Researcher: The target is an Asp23/Gls24 family envelope stress response protein from an unclassified Frigoribacterium. The site is mostly helical, with some loop residues, and the binder is an antibody Fv, numbered sequentially along each chain.

Target: MTSHELGDDARDALALELETLVDDIPGVAHIYQPRATLPALLAARQAPDPTTPPPPPRIEICDDGVIALTIATDADSISPDVAHRVHDALMAYLDKAGITATRIDVRIARVD

Starting design: VH: EVQLVQSGAEVKKPGSSVKVSCKASGYINPFSYISWVRQAPGQGLEWMGEIGLLFGNTYYAQKFQGRVTITADESTSTAYMELSSLRSEDTAVYYCARYLLASQYFQYWGQGTLVTVSS VL: NFMLTQPHSVSESPGKTVTISCTRSSGDIGYNPVQWYQQRPGSAPTTVIYRNKKRPSGVPDRFSGSIDSSSNSASLTISGLKTEDEADYYCQSTDESFTDTVFGGGTKLTVL

Backbone model:
Amino acid sequence: MTSHELGDDARDALALELETLVDDIPGVAHIYQPRATLPALLAARQAPDPTTPPPPPRIEICDDGVIALTIATDADSISPDVAHRVHDALMAYLDKAGITATRIDVRIARVD
Amino acid sequence: EVQLVQSGAEVKKPGSSVKVSCKASGYINPFSYISWVRQAPGQGLEWMGEIGLLFGNTYYAQKFQGRVTITADESTSTAYMELSSLRSEDTAVYYCARYLLASQYFQYWGQGTLVTVSS
Amino acid sequence: NFMLTQPHSVSESPGKTVTISCTRSSGDIGYNPVQWYQQRPGSAPTTVIYRNKKRPSGVPDRFSGSIDSSSNSASLTISGLKTEDEADYYCQSTDESFTDTVFGGGTKLTVL
């Protein structure tokens, strides 16, 4: 089963599972929201309504089957090694889950 | 809250088969696995195998490959473990446990099912 | 395949600290997270540590976990021992593909 053959609800569920996995990988300091979801995230934070929908996933499962994320790494980590660890962990998860991605794009954000 | 309730104790003869059920209640994350772990009297925990709830994919410990079959019935929220060609060494408590792949630990355990294999 | 080796038993007095070791026979301990389970007599196991050092909700902070790459081992440390901590403790990990799960042989903790 490829990642883009999943329905929208299953993609969101998968993306949240992948966030859980990546948050705990040594050397990962933060997972950034995709820029396209920033307005929805800010609205969700500011709404006082108890029915406010949950924030959108930080990991993108694209229509072309690409899984994409942007991370910051810990100050005492070697960033390329952390990115390889993240990529390999995601591959192992997807393989065990029976899901194939077109590719996995792990980007390291420059901290300004 | 998730609960895992297993079928009752069984007494079996050598050479027969046993099928233990594990019924889940409450919300079940579709990316969960149901694992089977046994424990012989006075011994440690031994992983037997598991089934993924989204696609029904199975993985078995090499020791049990060929003797164990793990299945799930989504309509009843029940997983099953069948162990064939029983021997006296198979006397054990059999547990089911929910393995959430992203969290990588057995978060919920059934109460255990004693299977006694004797002549 | 790999094995996880634990001491058969450990004992210590209430209020003291005990450490239970878990040595991995092959592969690097740092690549596959280690979990720790507590089992009291007549009961199913429960998780006290997952992903090397994380505690599930409700587990007291006197339980801690660590790994040591030089000895290829994991450790469960219980400080401020209480009589309720008397139990069997098992470490657990997986192979790199997450298809084979292994438990250690178990350690009986006696609190005297």

Modeller: Every structure and outcome here is a computed prediction, unchecked by experiment. Each design is built from, and compared with, the best so far, which I call the reference.

Researcher: How would you categorise heavy-chain E50Q?

Modeller: Affinity-neutral in the prediction, so the reference stays. This CDR-H2 glutamate forms a salt bridge with target K96, while uncharged glutamine finds no lasting partner. Heavy-chain Y33 also lets go of that lysine. Heavy-chain N29 leaves target E17 and, with heavy-chain P30, engages target A13, which may compensate.

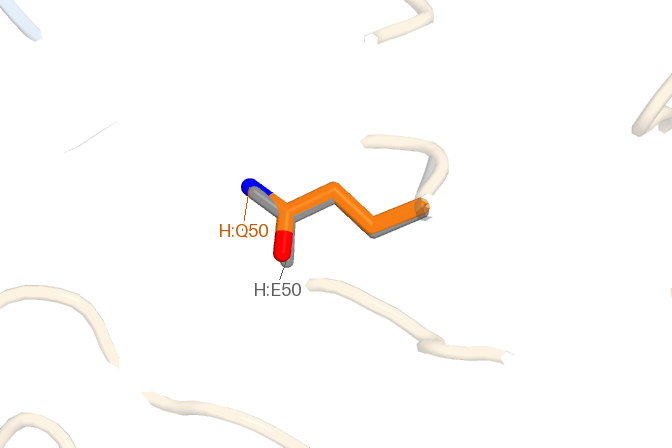
Heavy-chain E50Q, with the old binder laid onto the new pose, the old side chain gray and the new orange; target residues, blue in close-ups, are too distant to appear. Each close-up shows one of several predicted models, with close polar atoms joined by dashes; the text goes by what most predictions agree on, which may be fewer bonds.

Researcher: Would heavy-chain N29L be a step backward?

Modeller: No, the prediction is more like standing still, and the change is dropped. The CDR-H1 asparagine hydrogen-bonds to target E17, whereas nonpolar leucine only grazes it. That bond appears dispensable.

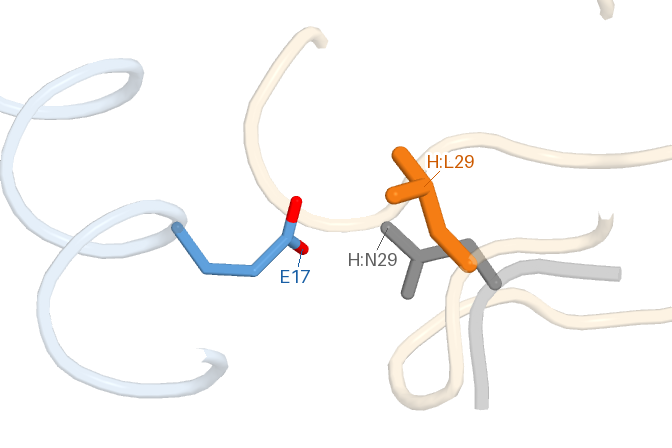
Heavy-chain N29L beside target E17.

Researcher: Is binding worse or better with heavy-chain Y59L and L100K plus light-chain R51Q?

Modeller: Neither; predicted binding is about unchanged, and none is kept. Heavy-chain 59, in CDR-H2, gives up its packing and hydrogen bond with target K96. Light-chain 51, in CDR-L2, loses its salt bridge and packing with target D24 and its bond to the target L21 backbone. Heavy-chain 100, in CDR-H3, hardly reaches target E17 either way, and heavy-chain N29 loses its bond there. The contacts don't explain why these losses cost so little.

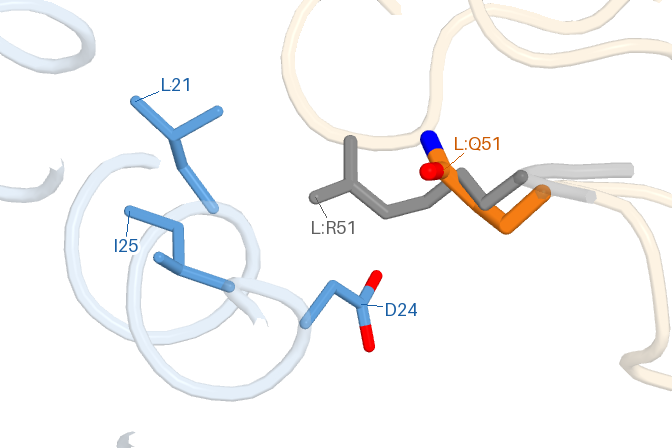
Light-chain R51Q with target L21, D24 and I25.

Researcher: Tell me whether heavy-chain F55L with light-chain K54R and S97R affects binding.

Modeller: It seems to: predicted binding improves, and this design becomes the reference. In CDR-H2, the smaller leucine keeps target M1 and G98 but loses A97 and I99. Light-chain R54, in CDR-L2, preserves the salt bridge to target D24, while light-chain R97, in CDR-L3, only brushes target A92 and K96.

Elsewhere, light-chain Y31 gains packing and a hydrogen bond with target R85, and the heavy-chain A102 backbone bonds to target E17. Heavy-chain N29 and light-chain R51 each lose a hydrogen bond. The benefit may come from this rearrangement, but no single change can claim it.

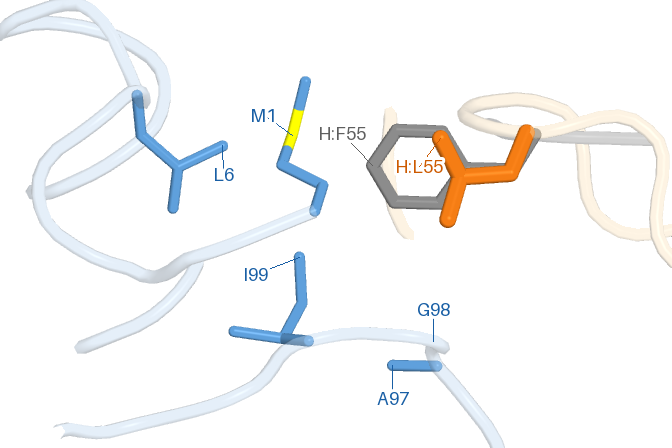
Heavy-chain F55L with target M1, L6, A97, G98 and I99.

Researcher: Where does the reversal light-chain R54K land relative to the reference?

Modeller: On par in the prediction, so arginine stays. Both positive side chains form a salt bridge with target D24, which suggests either serves here.

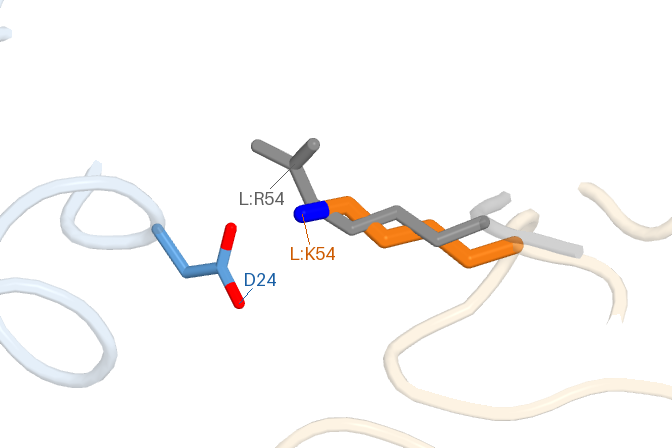
Light-chain R54K beside target D24.

Researcher: Which category fits heavy-chain A102L?

Modeller: Affinity-reducing, as modelled, so alanine stays. This CDR-H3 alanine nestles against target E17, T20, L21 and Y93, with its backbone bonded to E17. Leucine reaches target L18 but loses T20 and that bond. Its branched bulk may push the loop out of bonding position.

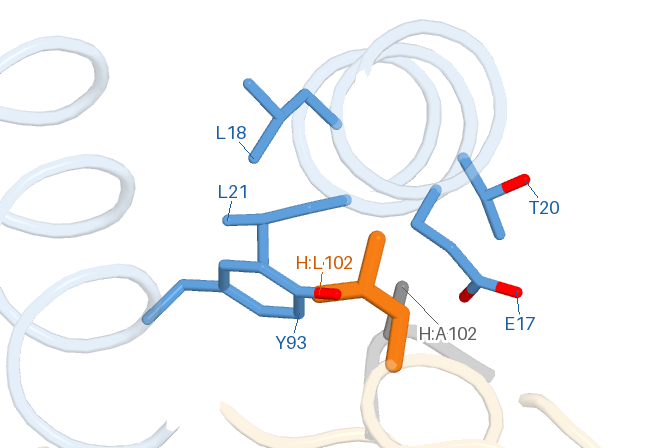
Heavy-chain A102L among target E17, L18, T20, L21 and Y93.

Researcher: Would restoring phenylalanine with heavy-chain L55F be a step backward?

Modeller: No, predicted binding stands still, and leucine remains. The ring adds target A97 and I99 to the contacts with M1 and G98, but covering more of this patch brings no evident benefit.

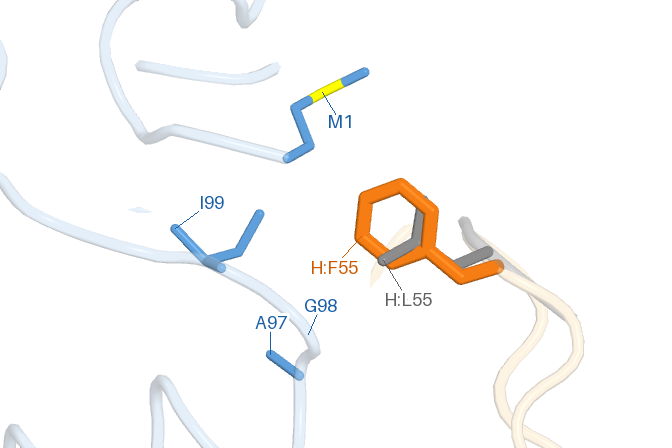
Heavy-chain L55F with target M1, A97, G98 and I99.

Researcher: Is binding worse or better with heavy-chain F31M?

Modeller: Better, by prediction, and this is the new reference. In CDR-H1, phenylalanine rests on target A13 and L14. Methionine keeps both and adds target E17 and Y93, while heavy-chain P30 gains target A10. A flexible hydrophobic chain probably fits between these helical residues better than a rigid ring.

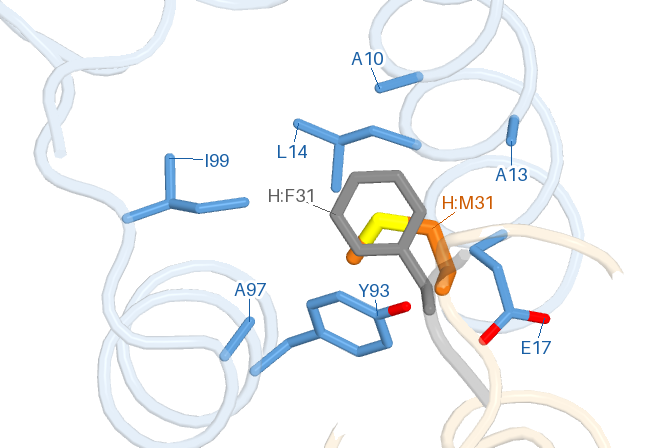
Heavy-chain F31M with target residues including A13, L14, E17 and Y93.

Researcher: Tell me whether light-chain R97Y affects binding.

Modeller: It doesn't appear to in the prediction, so arginine is retained. Arginine skims target A92 and K96, and tyrosine skims only K96. With so little contact, the charge here seems unimportant.

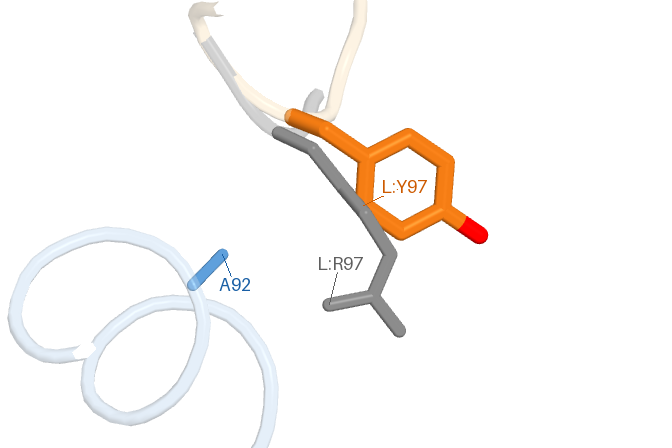
Light-chain R97Y near target A92.

Researcher: Where does the design with heavy-chain L55F, L100N and A102Q land?

Modeller: On par with the reference as computed, so none carries forward. Phenylalanine keeps target M1 and swaps G98 for I99, and asparagine largely loses leucine's packing on target E17. Glutamine trades alanine's contacts for packing on target L16 and a backbone hydrogen bond to target T20.

Around them, heavy-chain Y33 loses its bond to target K96, heavy-chain L101 exchanges packing on that lysine for target E17, and light-chain F98 gains target L21. Gains and losses may cancel.

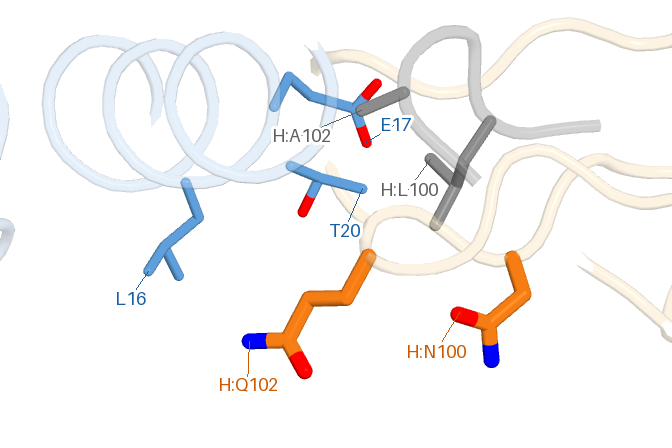
Heavy-chain A102Q and L100N with target L16, E17 and T20, the old binder laid onto the new pose.

Researcher: How would you categorise heavy-chain Y33D, L55W and N57E together?

Modeller: Strongly affinity-reducing in the prediction, and they are discarded. In the reference, heavy-chain Y33 in CDR-H1 and N57 in CDR-H2 both bond to the target K96 backbone, and heavy-chain L55 lies against target M1 and G98. The altered binder cannot be placed reliably, so its contacts are unknown. Replacing two hydrogen-bond donors with acids while adding a bulky ring could disrupt this region, but the blame cannot be apportioned.

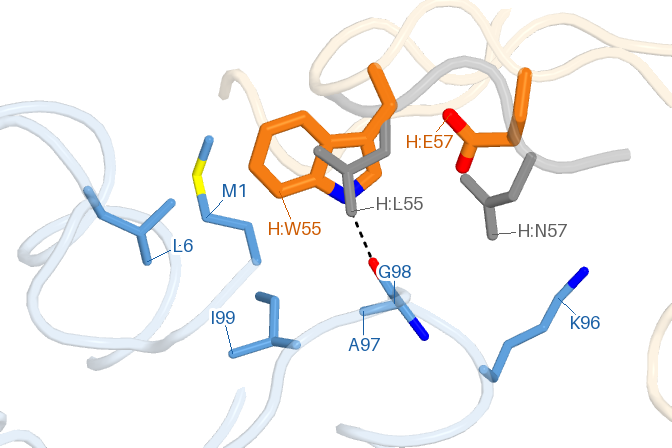
Heavy-chain L55W and N57E with target M1, L6, K96, A97, G98 and I99.

Researcher: Would heavy-chain P30Y, Y33D and L55V be a step backward?

Modeller: Yes, predicted binding worsens, and the reference holds. The CDR-H1 proline sits against target D9, A10 and A13, whereas its replacement makes no stable contact. Aspartate forms a salt bridge with target K96 in place of tyrosine's packing and hydrogen bond, and the shorter valine loses target M1.

Despite some new contacts nearby, heavy-chain M31 loses target Y93, and heavy-chain L100 and L101 loosen their hold on target E17. The added charge pair apparently cannot offset the combined losses.

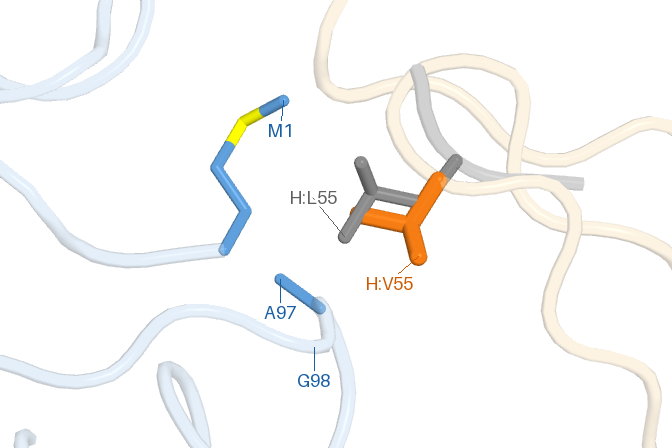
Heavy-chain L55V with target M1, A97 and G98.

Researcher: Is binding worse or better with heavy-chain L100I?

Modeller: Neither, as modelled, so leucine stays. Isoleucine, branching nearer the backbone, scarcely meets target E17, where leucine packs. Heavy-chain A102 shifts from target L21 to L16, and light-chain F98 picks up L21. Heavy-chain L101 leaves target K96 and light-chain R54 loses its salt bridge, so the interface seems to tolerate some reshuffling.

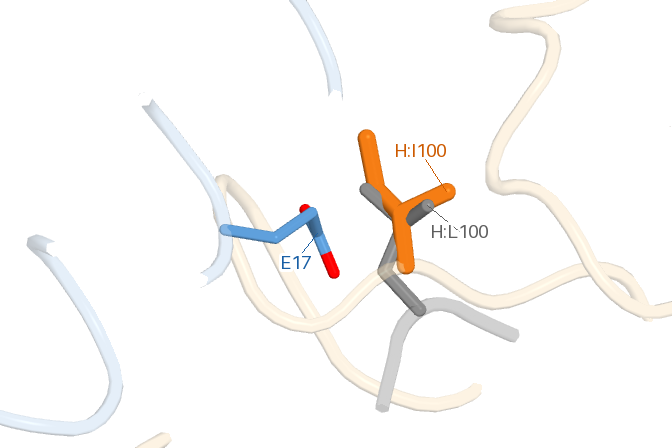
Heavy-chain L100I beside target E17.

Researcher: Does heavy-chain L55F alone affect binding, now that heavy-chain M31 is present?

Modeller: It isn't predicted to, and leucine is kept. Phenylalanine retains target M1 and G98 and adds I99, again without a clear return.

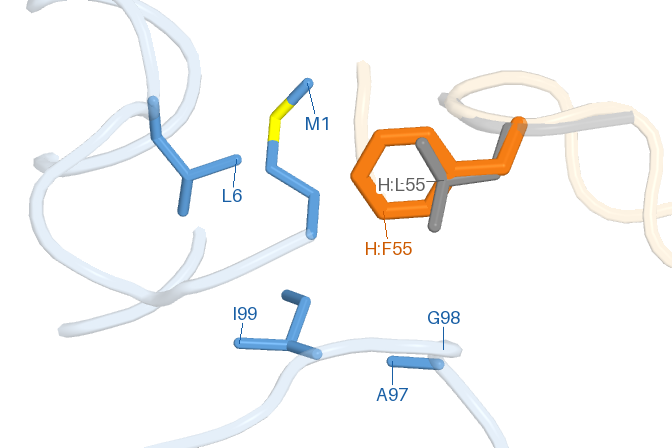
Heavy-chain L55F with target M1, L6, A97, G98 and I99.

Researcher: Where does heavy-chain A102R land relative to the reference?

Modeller: Above it in predicted binding, so it becomes the reference. Arginine keeps the backbone bond to target E17 but packs against target L16 instead of E17, T20 and L21. Heavy-chain L101 takes over target T20 and L21, leaving K96. Light-chain P33 gains target D24 as light-chain R54 loses its salt bridge there.

Arginine shows no salt bridge of its own, so shape may matter. An unbranched chain with a polar tip can perhaps turn toward target L16, where leucine stays crowded against the helices. Glutamine also reaches that residue, but lacks the backbone bond to target E17 and comes with other changes.

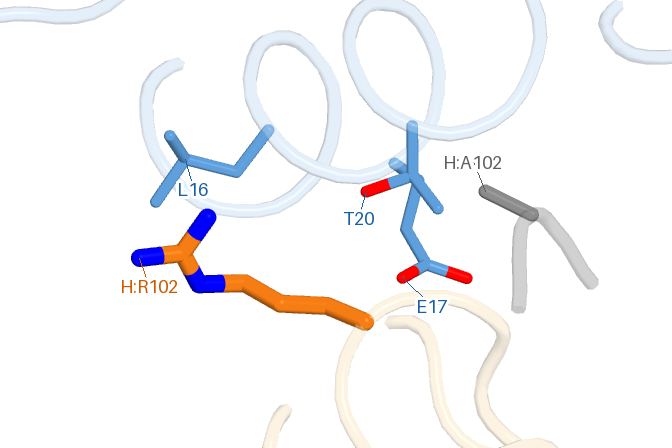
Heavy-chain A102R with target L16, E17 and T20, the old binder laid onto the new pose.

Researcher: On this reference, how would you categorise heavy-chain L55F?

Modeller: Affinity-neutral by prediction, so leucine stays. Both side chains meet target M1, and the ring exchanges target G98 for I99, seemingly an even trade.

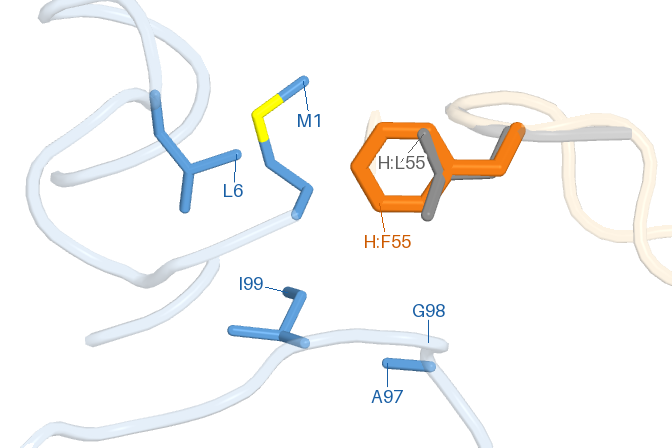
Heavy-chain L55F near target M1, L6, A97, G98 and I99.

Researcher: Which design is best overall?

Modeller: The one carrying heavy-chain F31M, F55L and A102R with light-chain K54R and S97R. It is predicted to bind far better than the start, and its interface is modelled with confidence.

Final design: VH: EVQLVQSGAEVKKPGSSVKVSCKASGYINPMSYISWVRQAPGQGLEWMGEIGLLLGNTYYAQKFQGRVTITADESTSTAYMELSSLRSEDTAVYYCARYLLRSQYFQYWGQGTLVTVSS VL: NFMLTQPHSVSESPGKTVTISCTRSSGDIGYNPVQWYQQRPGSAPTTVIYRNKRRPSGVPDRFSGSIDSSSNSASLTISGLKTEDEADYYCQSTDERFTDTVFGGGTKLTVL

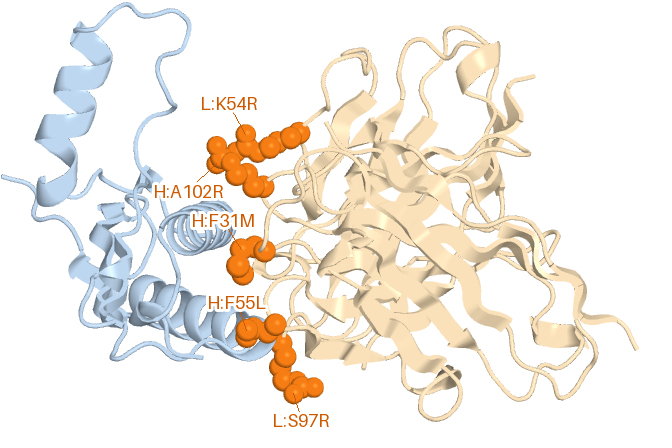
The whole final complex, with the target pale blue, the binder pale orange and side chains that differ from the start as orange spheres.

Researcher: What does this target want from a binder?

Modeller: The predictions favor flexible side chains fitted to its helices. The clearest cases are methionine at heavy-chain 31, against target A13, L14, E17 and Y93, and arginine at heavy-chain 102, against target L16. Heavy-chain L101 supplies hydrophobic packing on target T20, L21 and Y93, and the CDR-H3 backbone bonds to target E17.

The favored design also surrounds target K96 with hydrogen bonds from heavy-chain Y33, N57 and Y59 and the light-chain F98 backbone, plus a salt bridge from heavy-chain E50. Light-chain Y31 meets target R85, and light-chain R51 pairs with target D24. Not all are essential, since designs replacing heavy-chain E50 or Y59, or light-chain R51, hold level. Heavy-chain 55 accepts leucine or phenylalanine equally.

The predictions disfavor leucine at heavy-chain 102 and both combinations containing heavy-chain Y33D, although that change never appears alone. Keeping heavy-chain P30 and the neutral donors at heavy-chain 33 and 57 is the cautious choice, even with a target lysine close enough to invite an acid.